# Mutations in a minibinder against a bacterial FkbM family methyltransferase

Target sequence: MPSQFGQDQLVLQLLNGQRNGYFLDTGAADGLRSSNTALLEREFGWRGLCVEPNTTFYQRLIRNRNCQCLNACLYDRVADLPFLEAAGTLGGLVNAFAPAQLAHAVRTQRLTLDAAGHPPLVSKRTMTLATALSQARAPAVIDYWSLDTEGSELALLRSFPFERHTFNIITVEHNHQPARAAIRGFLEARGFIFVTAWFIDDCYLRAAAFPRRHAGSVVWRRRY

Starting binder sequence: MTLSEILDILRRLNAEQRAKFEAELEAAGGDPEKTAYARFLIVMIDRQLENAIAYLREKYGDD

Modelled complex:
């Protein structure tokens, strides 16, 4: 099973085993190990877009997957920003890191600091999701978004091109406290329902995509 | 989709994933670190199910 904790199975159950869907995988890494989308592509006929900023991981990604793959660093604007690529799976845009996240990545990955005490950063020219989705010719409806960018998740959610696209299910990694509560508020204000935490991820679904099954019943009403 | 259907999905998936951790616990063969990790994952999956049920019922009511 490609996903670490069965996030792909959770998505499939919520979608009643949907085949031939479209995924967006931001932070795809090598596209295979712990991938939330590889099973959807391989076994359920899904297509999609995988985005990975780390060049070494990207080279593995394009060998492991048949979907569209993009070597890009996603953000809410186009800019040249410092990126901690040497930290591998703990890498990301340093300006988007939570407190202590940089120090944790340096320690865990045993990174060598320079004479001034700085970690090895590279400059990445960022790209918006609007541009990435346009370049990929993504459909208006994205069935599943797997979001794990090591700190920029809220920035990507806030800059998502809702005027041209939507998504029905999202799993978003929550290890980056304190943004977890802000992400929940953002999604719930836009008609998404928090379904469950699922290990390192939170899962949300868009209520409008899952209408009532019975006349006279309201599934997604708020209690008063 | 009803609240009850979502909760049934969560319970089924919890049971399936829990069974995998229980198999890992058995396969650990008494290794202290592997045993502790598998038990931790079982506690986590049960805790997250309890929390999800409580949250969804509080916010969206009974089905």
């Amino acid at each position: 099973m490609p996903s670490q904790f069965g996030q792909d199975q959770l998505v499939l159950q919520l979608l009643n085993g949907q085949r031939n869907g479209y995924f967006l995988d931001t932070g795809a890494a090598d596209g295979l190990r712990s991938s939330n989308t590889a099973l959807l592509e391989r076994e359920f006929g899904w297509r999609g877009l995988c985005v990975e900023p780390n060049t070494t991981f990207y080279q593995r990604l394009i060998r492991n997957r048949n979907c569209q793959c993009l070597n890009a660093c996603l953000y809410d604007r186009v800019a040249d920003l410092p990126f901690l690529e040497a930290a591998g799976t703990l890498g990301g845009l340093v300006n988007a890191f939570a407190p202590a996240q940089l120090a944790h990545a340096v320690r865990t990955q045993r990174l060598t600091l320079d004479a001034a005490g700085h970690p090895p950063l590279v400059s990445k020219r960022t790209m918006t999701l609007a541009t990435a989705l346009s370049q990929a010719r993504a459909p208006a409806v994205i069935d599943y978004w797997s979001l794990d960018t090591e700190g920029s998740e809220l920035a990507l959610l806030r800059s998502f091109p809702f005027e041209r696209h939507t998504f029905n299910i999202i799993t978003v990694e929550h290890n980056h406290q304190p943004a977890r509560a802000a992400i929940r508020g953002f999604l719930e204000a836009r008609g998404f329902i928090f379904v469950t935490a699922w290990f390192i991820d939170d899962c949300y679904l868009r209520a409008a995509a899952f209408p009532r099954r019975h006349a006279g019943s309201v599934v997604w009403r708020r209690r008063y | 989709m009803t609240l009850s259907e979502i909760l049934d999905i969560l319970r089924r998936l919890n049971a399936e994933q829990r069974a995998k951790f229980e198999a890992e616990l058995e396969a650990a063969g008494g290794d202290p670190e592997k045993t502790a990790y598998a038990r931790f994952l079982i506690v986590m999956i049960d805790r997250q199910l309890e929390n999800a049920i409580a949250y969804l019922r509080e916010k969206y009511g009974d089905d």

All structures were computed, and every statement about binding is a prediction from a modeled interface rather than a measurement.

## The hydrophobic faces of the binder helices

The first variant, L10F/I45L, underperformed the starting sequence by a wide margin in silico. In the binder, Leu10 on helix 1 had packed against target Val195 and Thr196, and Ile45 on helix 2 against target Trp198 and Phe199. The variant could not be placed reliably on the target. A bulkier ring at position 10 may have crowded the target strand, but the two mutations were not separated.

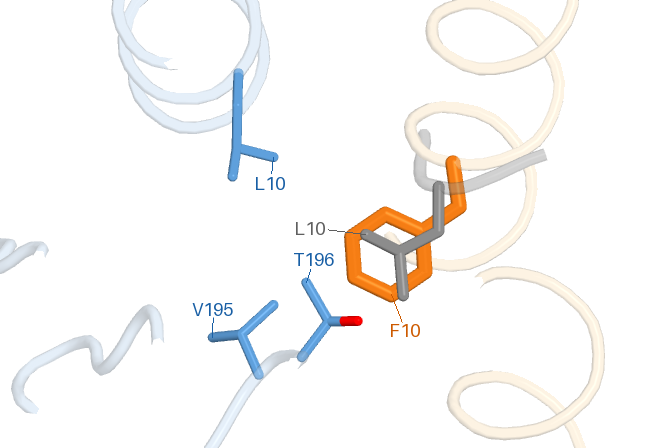
L10F beside target Leu10, Val195 and Thr196, with the old side chain in gray, the new one in orange and target residues in blue. Throughout, dashed lines are the polar contacts of just the one model drawn; the text goes by what most predictions agree on, which may be fewer bonds.

L13E/Y60D was predicted to be severely damaging. Binder Leu13 had rested against target Gln9, Leu10, Gln13 and Trp198, while binder Tyr60 had covered target Ile193 and Trp220. No credible binding mode remained, plausibly because carboxylates are costly to bury against nonpolar side chains.

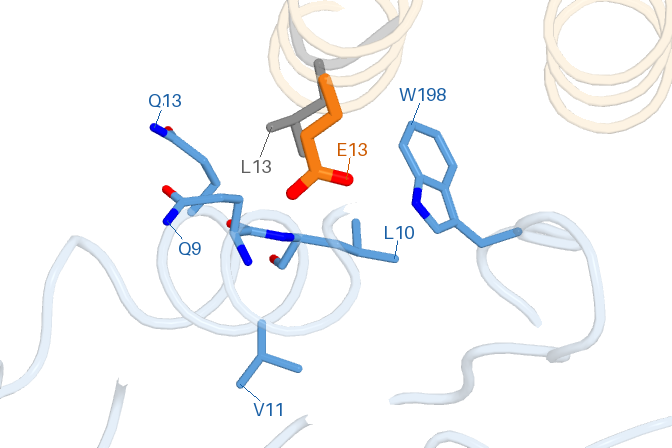
L13E, with the variant laid onto the parent's pose, near target Gln9, Leu10, Gln13 and Trp198.

## Helix 2 and the target surface around Phe194

V43A/Y55H came out ahead in the prediction and became the parent sequence. Position 43 on helix 2 made no persistent target contact with either side chain. Further along that helix, Tyr55 had hydrogen-bonded to target Glu188 and packed on Phe194. His55 kept the packing but hydrogen-bonded instead to target Arg184 and the Phe194 backbone, suggesting that the smaller ring placed its polar atoms well along the strand. Elsewhere, binder Lys59 came near the like charge of target Arg184, and binder Ile45 and Gln48 lost their packing on target Trp198 and Phe199, respectively.

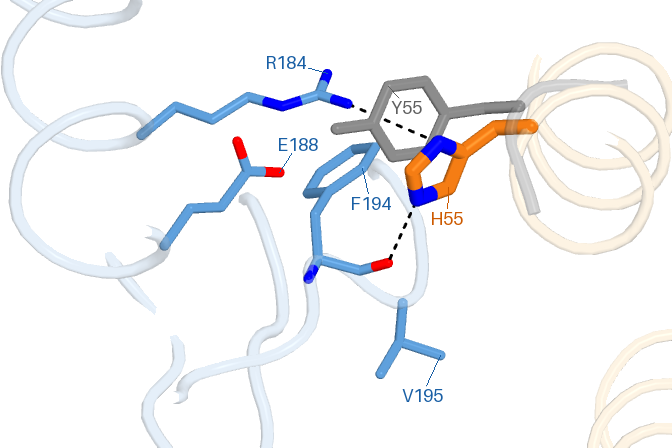
Y55H among target Arg184, Glu188, Phe194 and Val195.

The predicted effect of Y37M/H55Y was negative. Binder Tyr37 had only grazed target Phe5, and Met37 made no lasting contact. Restoring Tyr55 recovered the hydrogen bond to target Glu188 but gave up those to Arg184 and the Phe194 backbone. This supported a preference for histidine, although position 55 was again changed alongside another site.

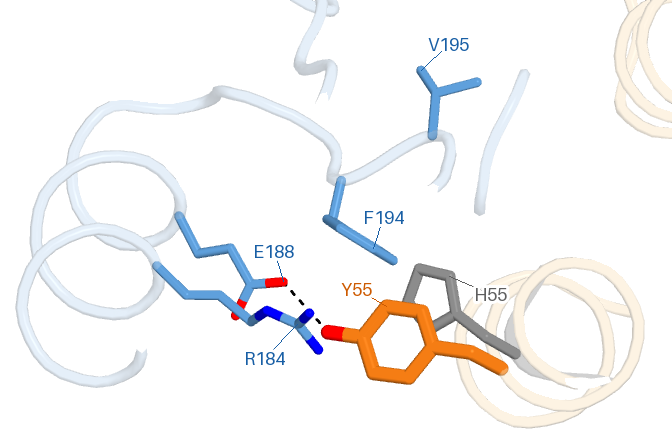
H55Y with target Arg184, Glu188, Phe194 and Val195.

H55Q/Y60S fell far behind the parent sequence in the prediction. Gln55 preserved the histidine's interactions and added a hydrogen bond to the target Val195 backbone. Ser60, however, merely brushed target Arg212, where tyrosine had packed on Ile193, Trp220 and Arg221. Binder Ile6 also lost target Trp220, and binder Lys59 lost its salt bridge to target Glu188. Removal of the aromatic ring therefore seemed the likelier cause.

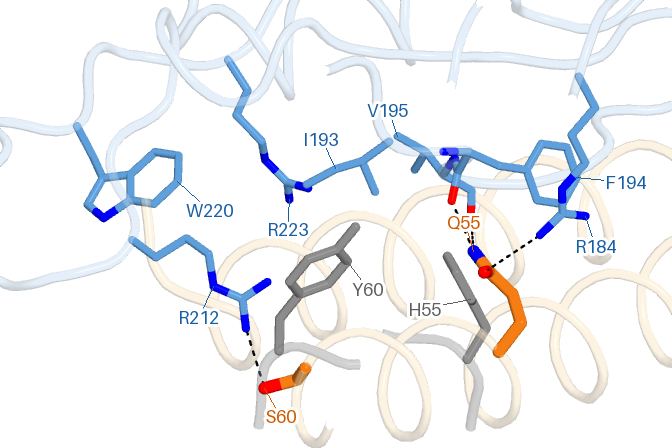
H55Q/Y60S with target Arg184, Ile193, Phe194, Val195, Arg212 and Trp220.

## Helix 1 and the periphery

Q17I/E58G was predicted to be tolerated, with no clear change, and was not retained. On helix 1, Gln17 had packed on target Phe199, whereas Ile17 packed on Trp198; binder Gln48 meanwhile regained its packing on Phe199. Position 58 on helix 2 had only marginal contact with target Arg223 before and after. Trading one aromatic partner for another may have left the interface about equivalent.

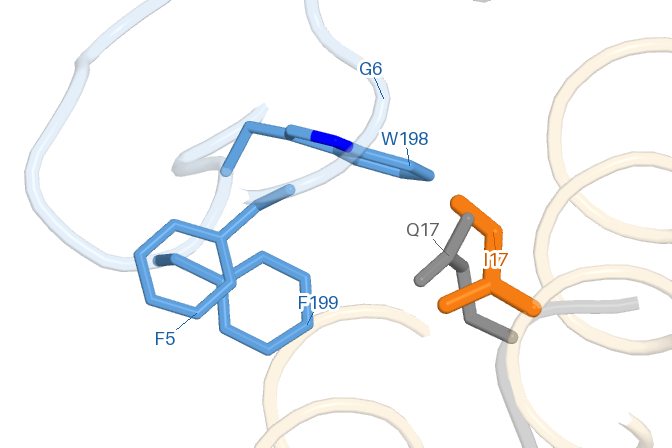
Q17I near target Phe5, Trp198 and Phe199.

The single mutation E26R outperformed the parent sequence in silico and was carried forward. Neither glutamate nor arginine at this helix 1 position held a contact with the target. Elsewhere, binder Ile45 regained target Trp198, and binder Asp62 formed a salt bridge with target Arg221. The charge reversal may have acted indirectly, through the binder's fold or overall charge, but local contacts did not explain the gain.

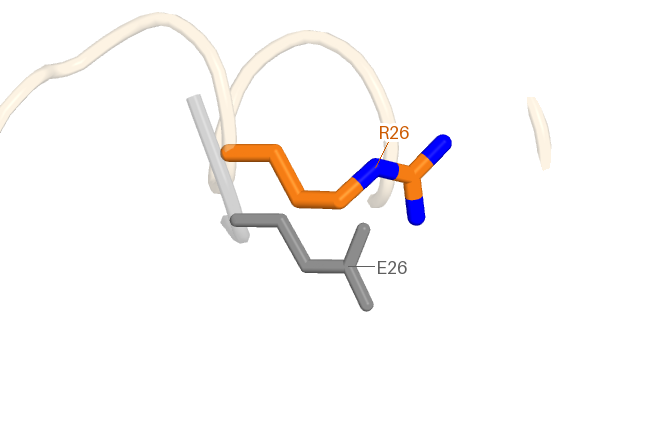
E26R, with no target residue close enough to be drawn.

## The aromatic patches at target Phe199 and Trp220

I45G/Y60H came out level with the parent sequence in the prediction and was set aside. Gly45 scarcely reached target Phe199, giving up the isoleucine's packing on that ring and on Trp198. His60 kept target Ile193 and made a hydrogen bond through its backbone to Arg212, but lost Trp220. Binder Ile6 also left Trp220, while binder Gln48 replaced Leu41 against Phe199. The neutral result despite so much lost packing could have reflected two mild effects or two opposing ones.

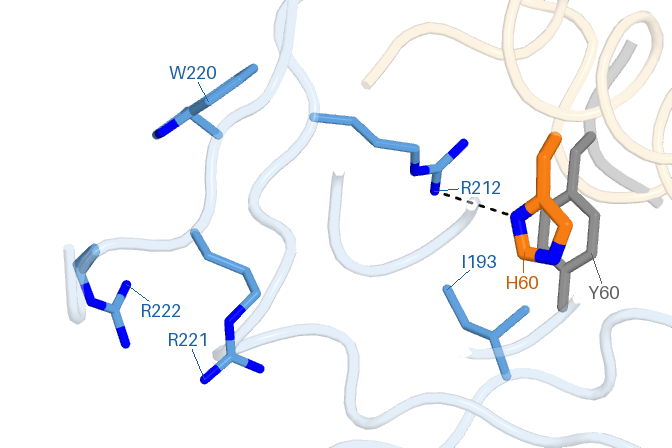
Y60H near target Ile193, Arg212 and Trp220.

For I9Y/Y60V, the predicted effect was strongly negative. Binder Ile9 had packed on Gln13 and Leu14 of a target helix, and binder Tyr60 on target Ile193 and Trp220. The variant had no dependable docked structure. Tyrosine may have been too large for the first site, or valine too short for the second.

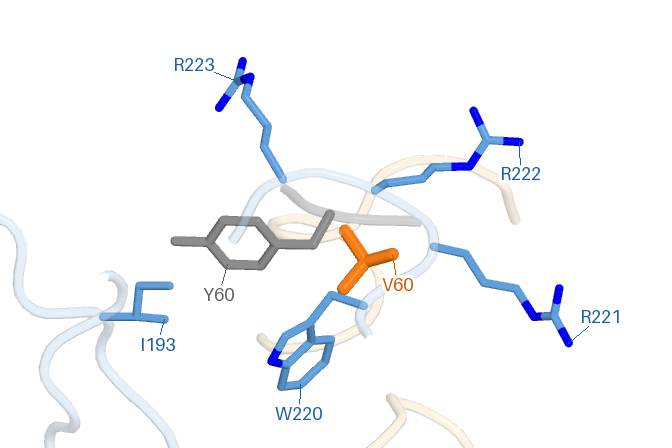
Y60V beside target Ile193, Trp220 and Arg221.

Q48Y/Y60T likewise underperformed heavily in silico. Binder Gln48, on helix 2, had packed on target Ala197 and Trp198 and hydrogen-bonded to the Phe199 backbone. The complex could no longer be modeled with confidence. Tyrosine may not have fitted a site suited to a slender amide, although the simultaneous loss of Tyr60 could also have accounted for the result.

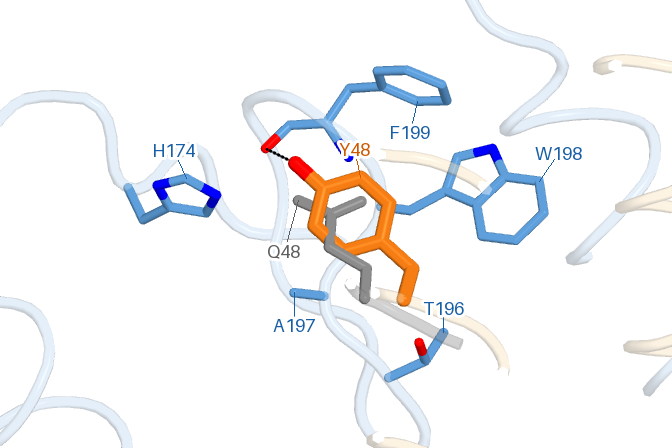
Q48Y near target Thr196, Ala197, Trp198 and Phe199.

I9A/Y60T was predicted to be highly damaging. Ala9 still touched target Gln13 but no longer reached Leu14, and Thr60 only skimmed target Val219 and Arg221 instead of covering Ile193 and Trp220. Along the binder, Met1 lost its backbone hydrogen bond to target Pro211, Leu10 lost target Thr196, and Leu13 lost target Gln13. A new hydrogen bond from binder Gln17 to the target Phe5 backbone apparently could not compensate for the smaller nonpolar surface.

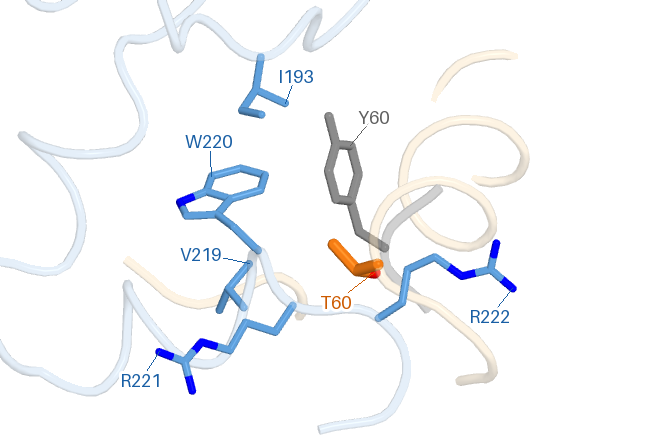
Y60T with target Ile193, Val219, Trp220 and Arg221.

## The N-terminus and the contacts of both helices

M1R/F21D came out far behind in the prediction. Binder Met1 had packed on target Leu14 and made a backbone-to-backbone hydrogen bond with Pro211; Arg1 instead hydrogen-bonded to target Asn16 and the Gln13 backbone. On helix 1, Phe21 had packed against target Phe5 and Phe199, whereas Asp21 hardly met Phe199. Binder Ile9 also lost target Leu14. Both mutations put charges at hydrophobic contacts, and the new hydrogen bonds seemed a poor exchange.

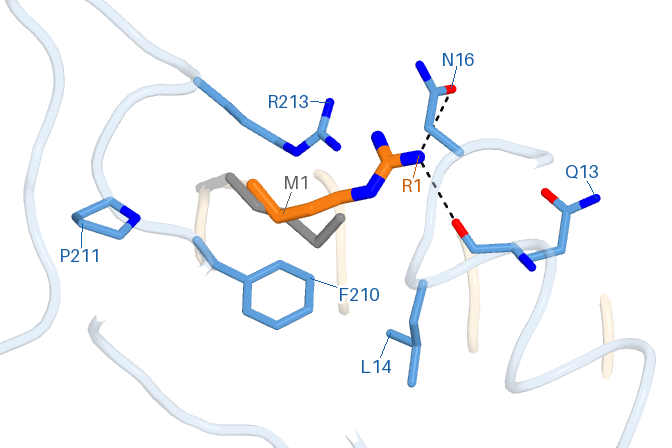
M1R near target Gln13, Leu14, Asn16 and Pro211.

Y60H alone underperformed the parent sequence in silico. His60 still packed on target Ile193 and Trp220, and the only change elsewhere was that binder Lys59 no longer lay near target Arg184. Relieving that repulsion should not have hurt, so the contacts offered no clear explanation; the smaller, more polar ring may simply have packed less well. The result hinted that I45G had offset a penalty in the earlier I45G/Y60H variant.

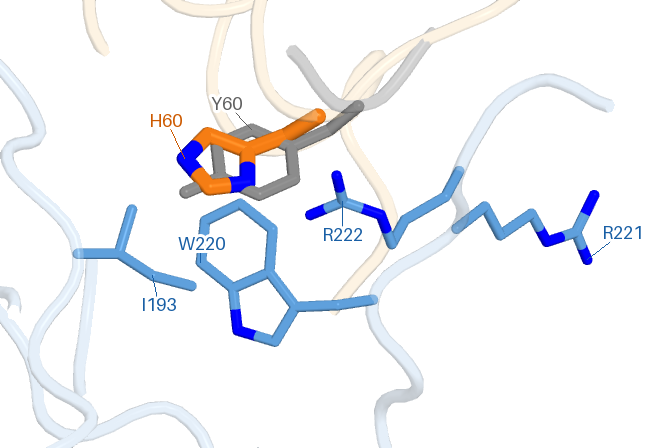
Y60H beside target Ile193, Trp220, Arg221 and Arg222.

The predicted effect of L10D/Q17N was sharply negative. Binder Leu10 had packed on target Val195 and Thr196, and binder Gln17 on target Phe5 and Phe199. No trustworthy pose was obtained. Burying aspartate against the target strand was a plausible cause, though shortening the amide at position 17 may have contributed.

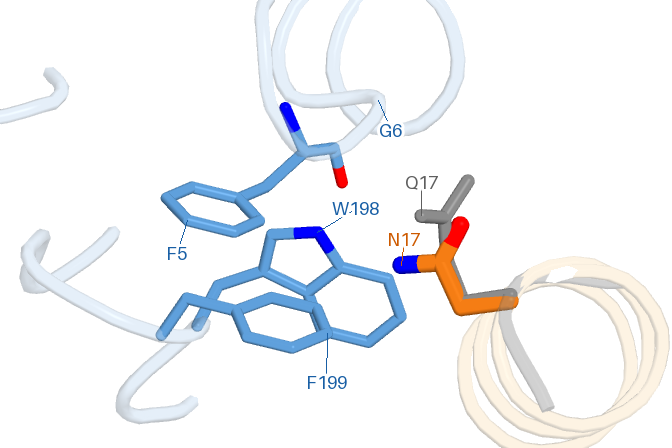
Q17N, with the variant laid onto the parent's pose, near target Phe5, Trp198 and Phe199.

K34R/I45G was predicted to be advantageous and was adopted. Position 34 on helix 2 had no stable target contact as lysine or arginine. Gly45 again gave up the packing on target Trp198 and Phe199, only grazing the latter, and binder Leu41 also lost Phe199. These losses did not explain the improvement. Together with the two Y60H variants, the result suggested that removing bulk at position 45 helped the helix settle against the target, but I45G was never tested alone.

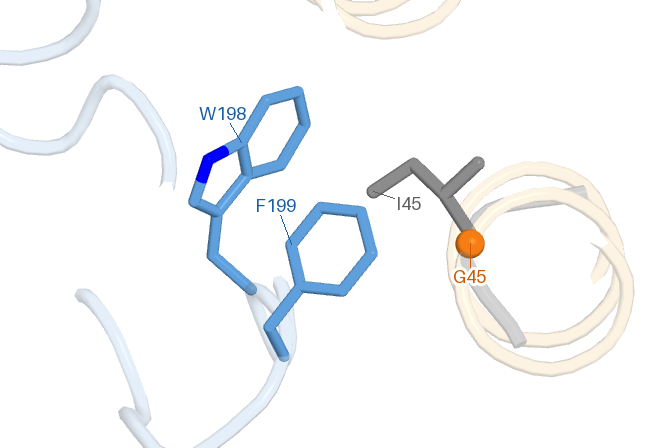
I45G next to target Trp198 and Phe199.

## The resulting design

The best design carried E26R/K34R/V43A/I45G/Y55H. It came out far ahead of the starting sequence in the prediction, with a confidently modeled interface.

Final binder sequence: MTLSEILDILRRLNAEQRAKFEAELRAAGGDPERTAYARFLIAMGDRQLENAIAHLREKYGDD

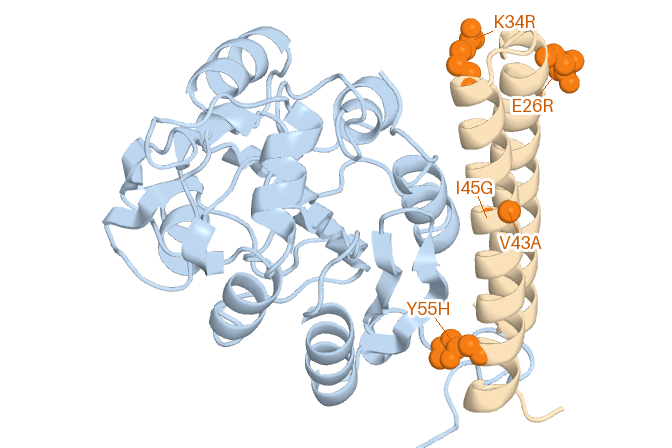
The final complex, with the target in pale blue, the binder in pale orange and side chains that differ from the start as orange spheres.

## What the predictions favored against this target

The predictions favored a largely hydrophobic binder face along target residues Ile193 to Phe199 and the neighboring helix. Binder Leu10, Ala52 and Leu56 covered target Val195 and Thr196, while binder Met1, Ile9 and Leu13 covered the helix from target Gln9 to Leu14. Aromatic side chains suited the two ends: binder Phe21 against target Phe5 and Phe199, and binder Tyr60 against target Ile193 and Trp220. No variant that replaced Tyr60 came out ahead.

Polar side chains appeared useful where they could reach the target backbone, as binder His55 did at Phe194, Gln48 at Phe199 and Gln17 at Phe5. Binder Lys59 supplied a salt bridge to target Glu188. Position 45 needed no large side chain, and arginine was preferred to glutamate at position 26, away from the interface.

The changes to avoid were charges at hydrophobic positions 1, 10, 13, 21 and 60, small side chains at 9 and 60, and aromatic bulk at 9, 10 and 48. Because these were tested in pairs, the predictions argued against the combinations more firmly than against any one mutation.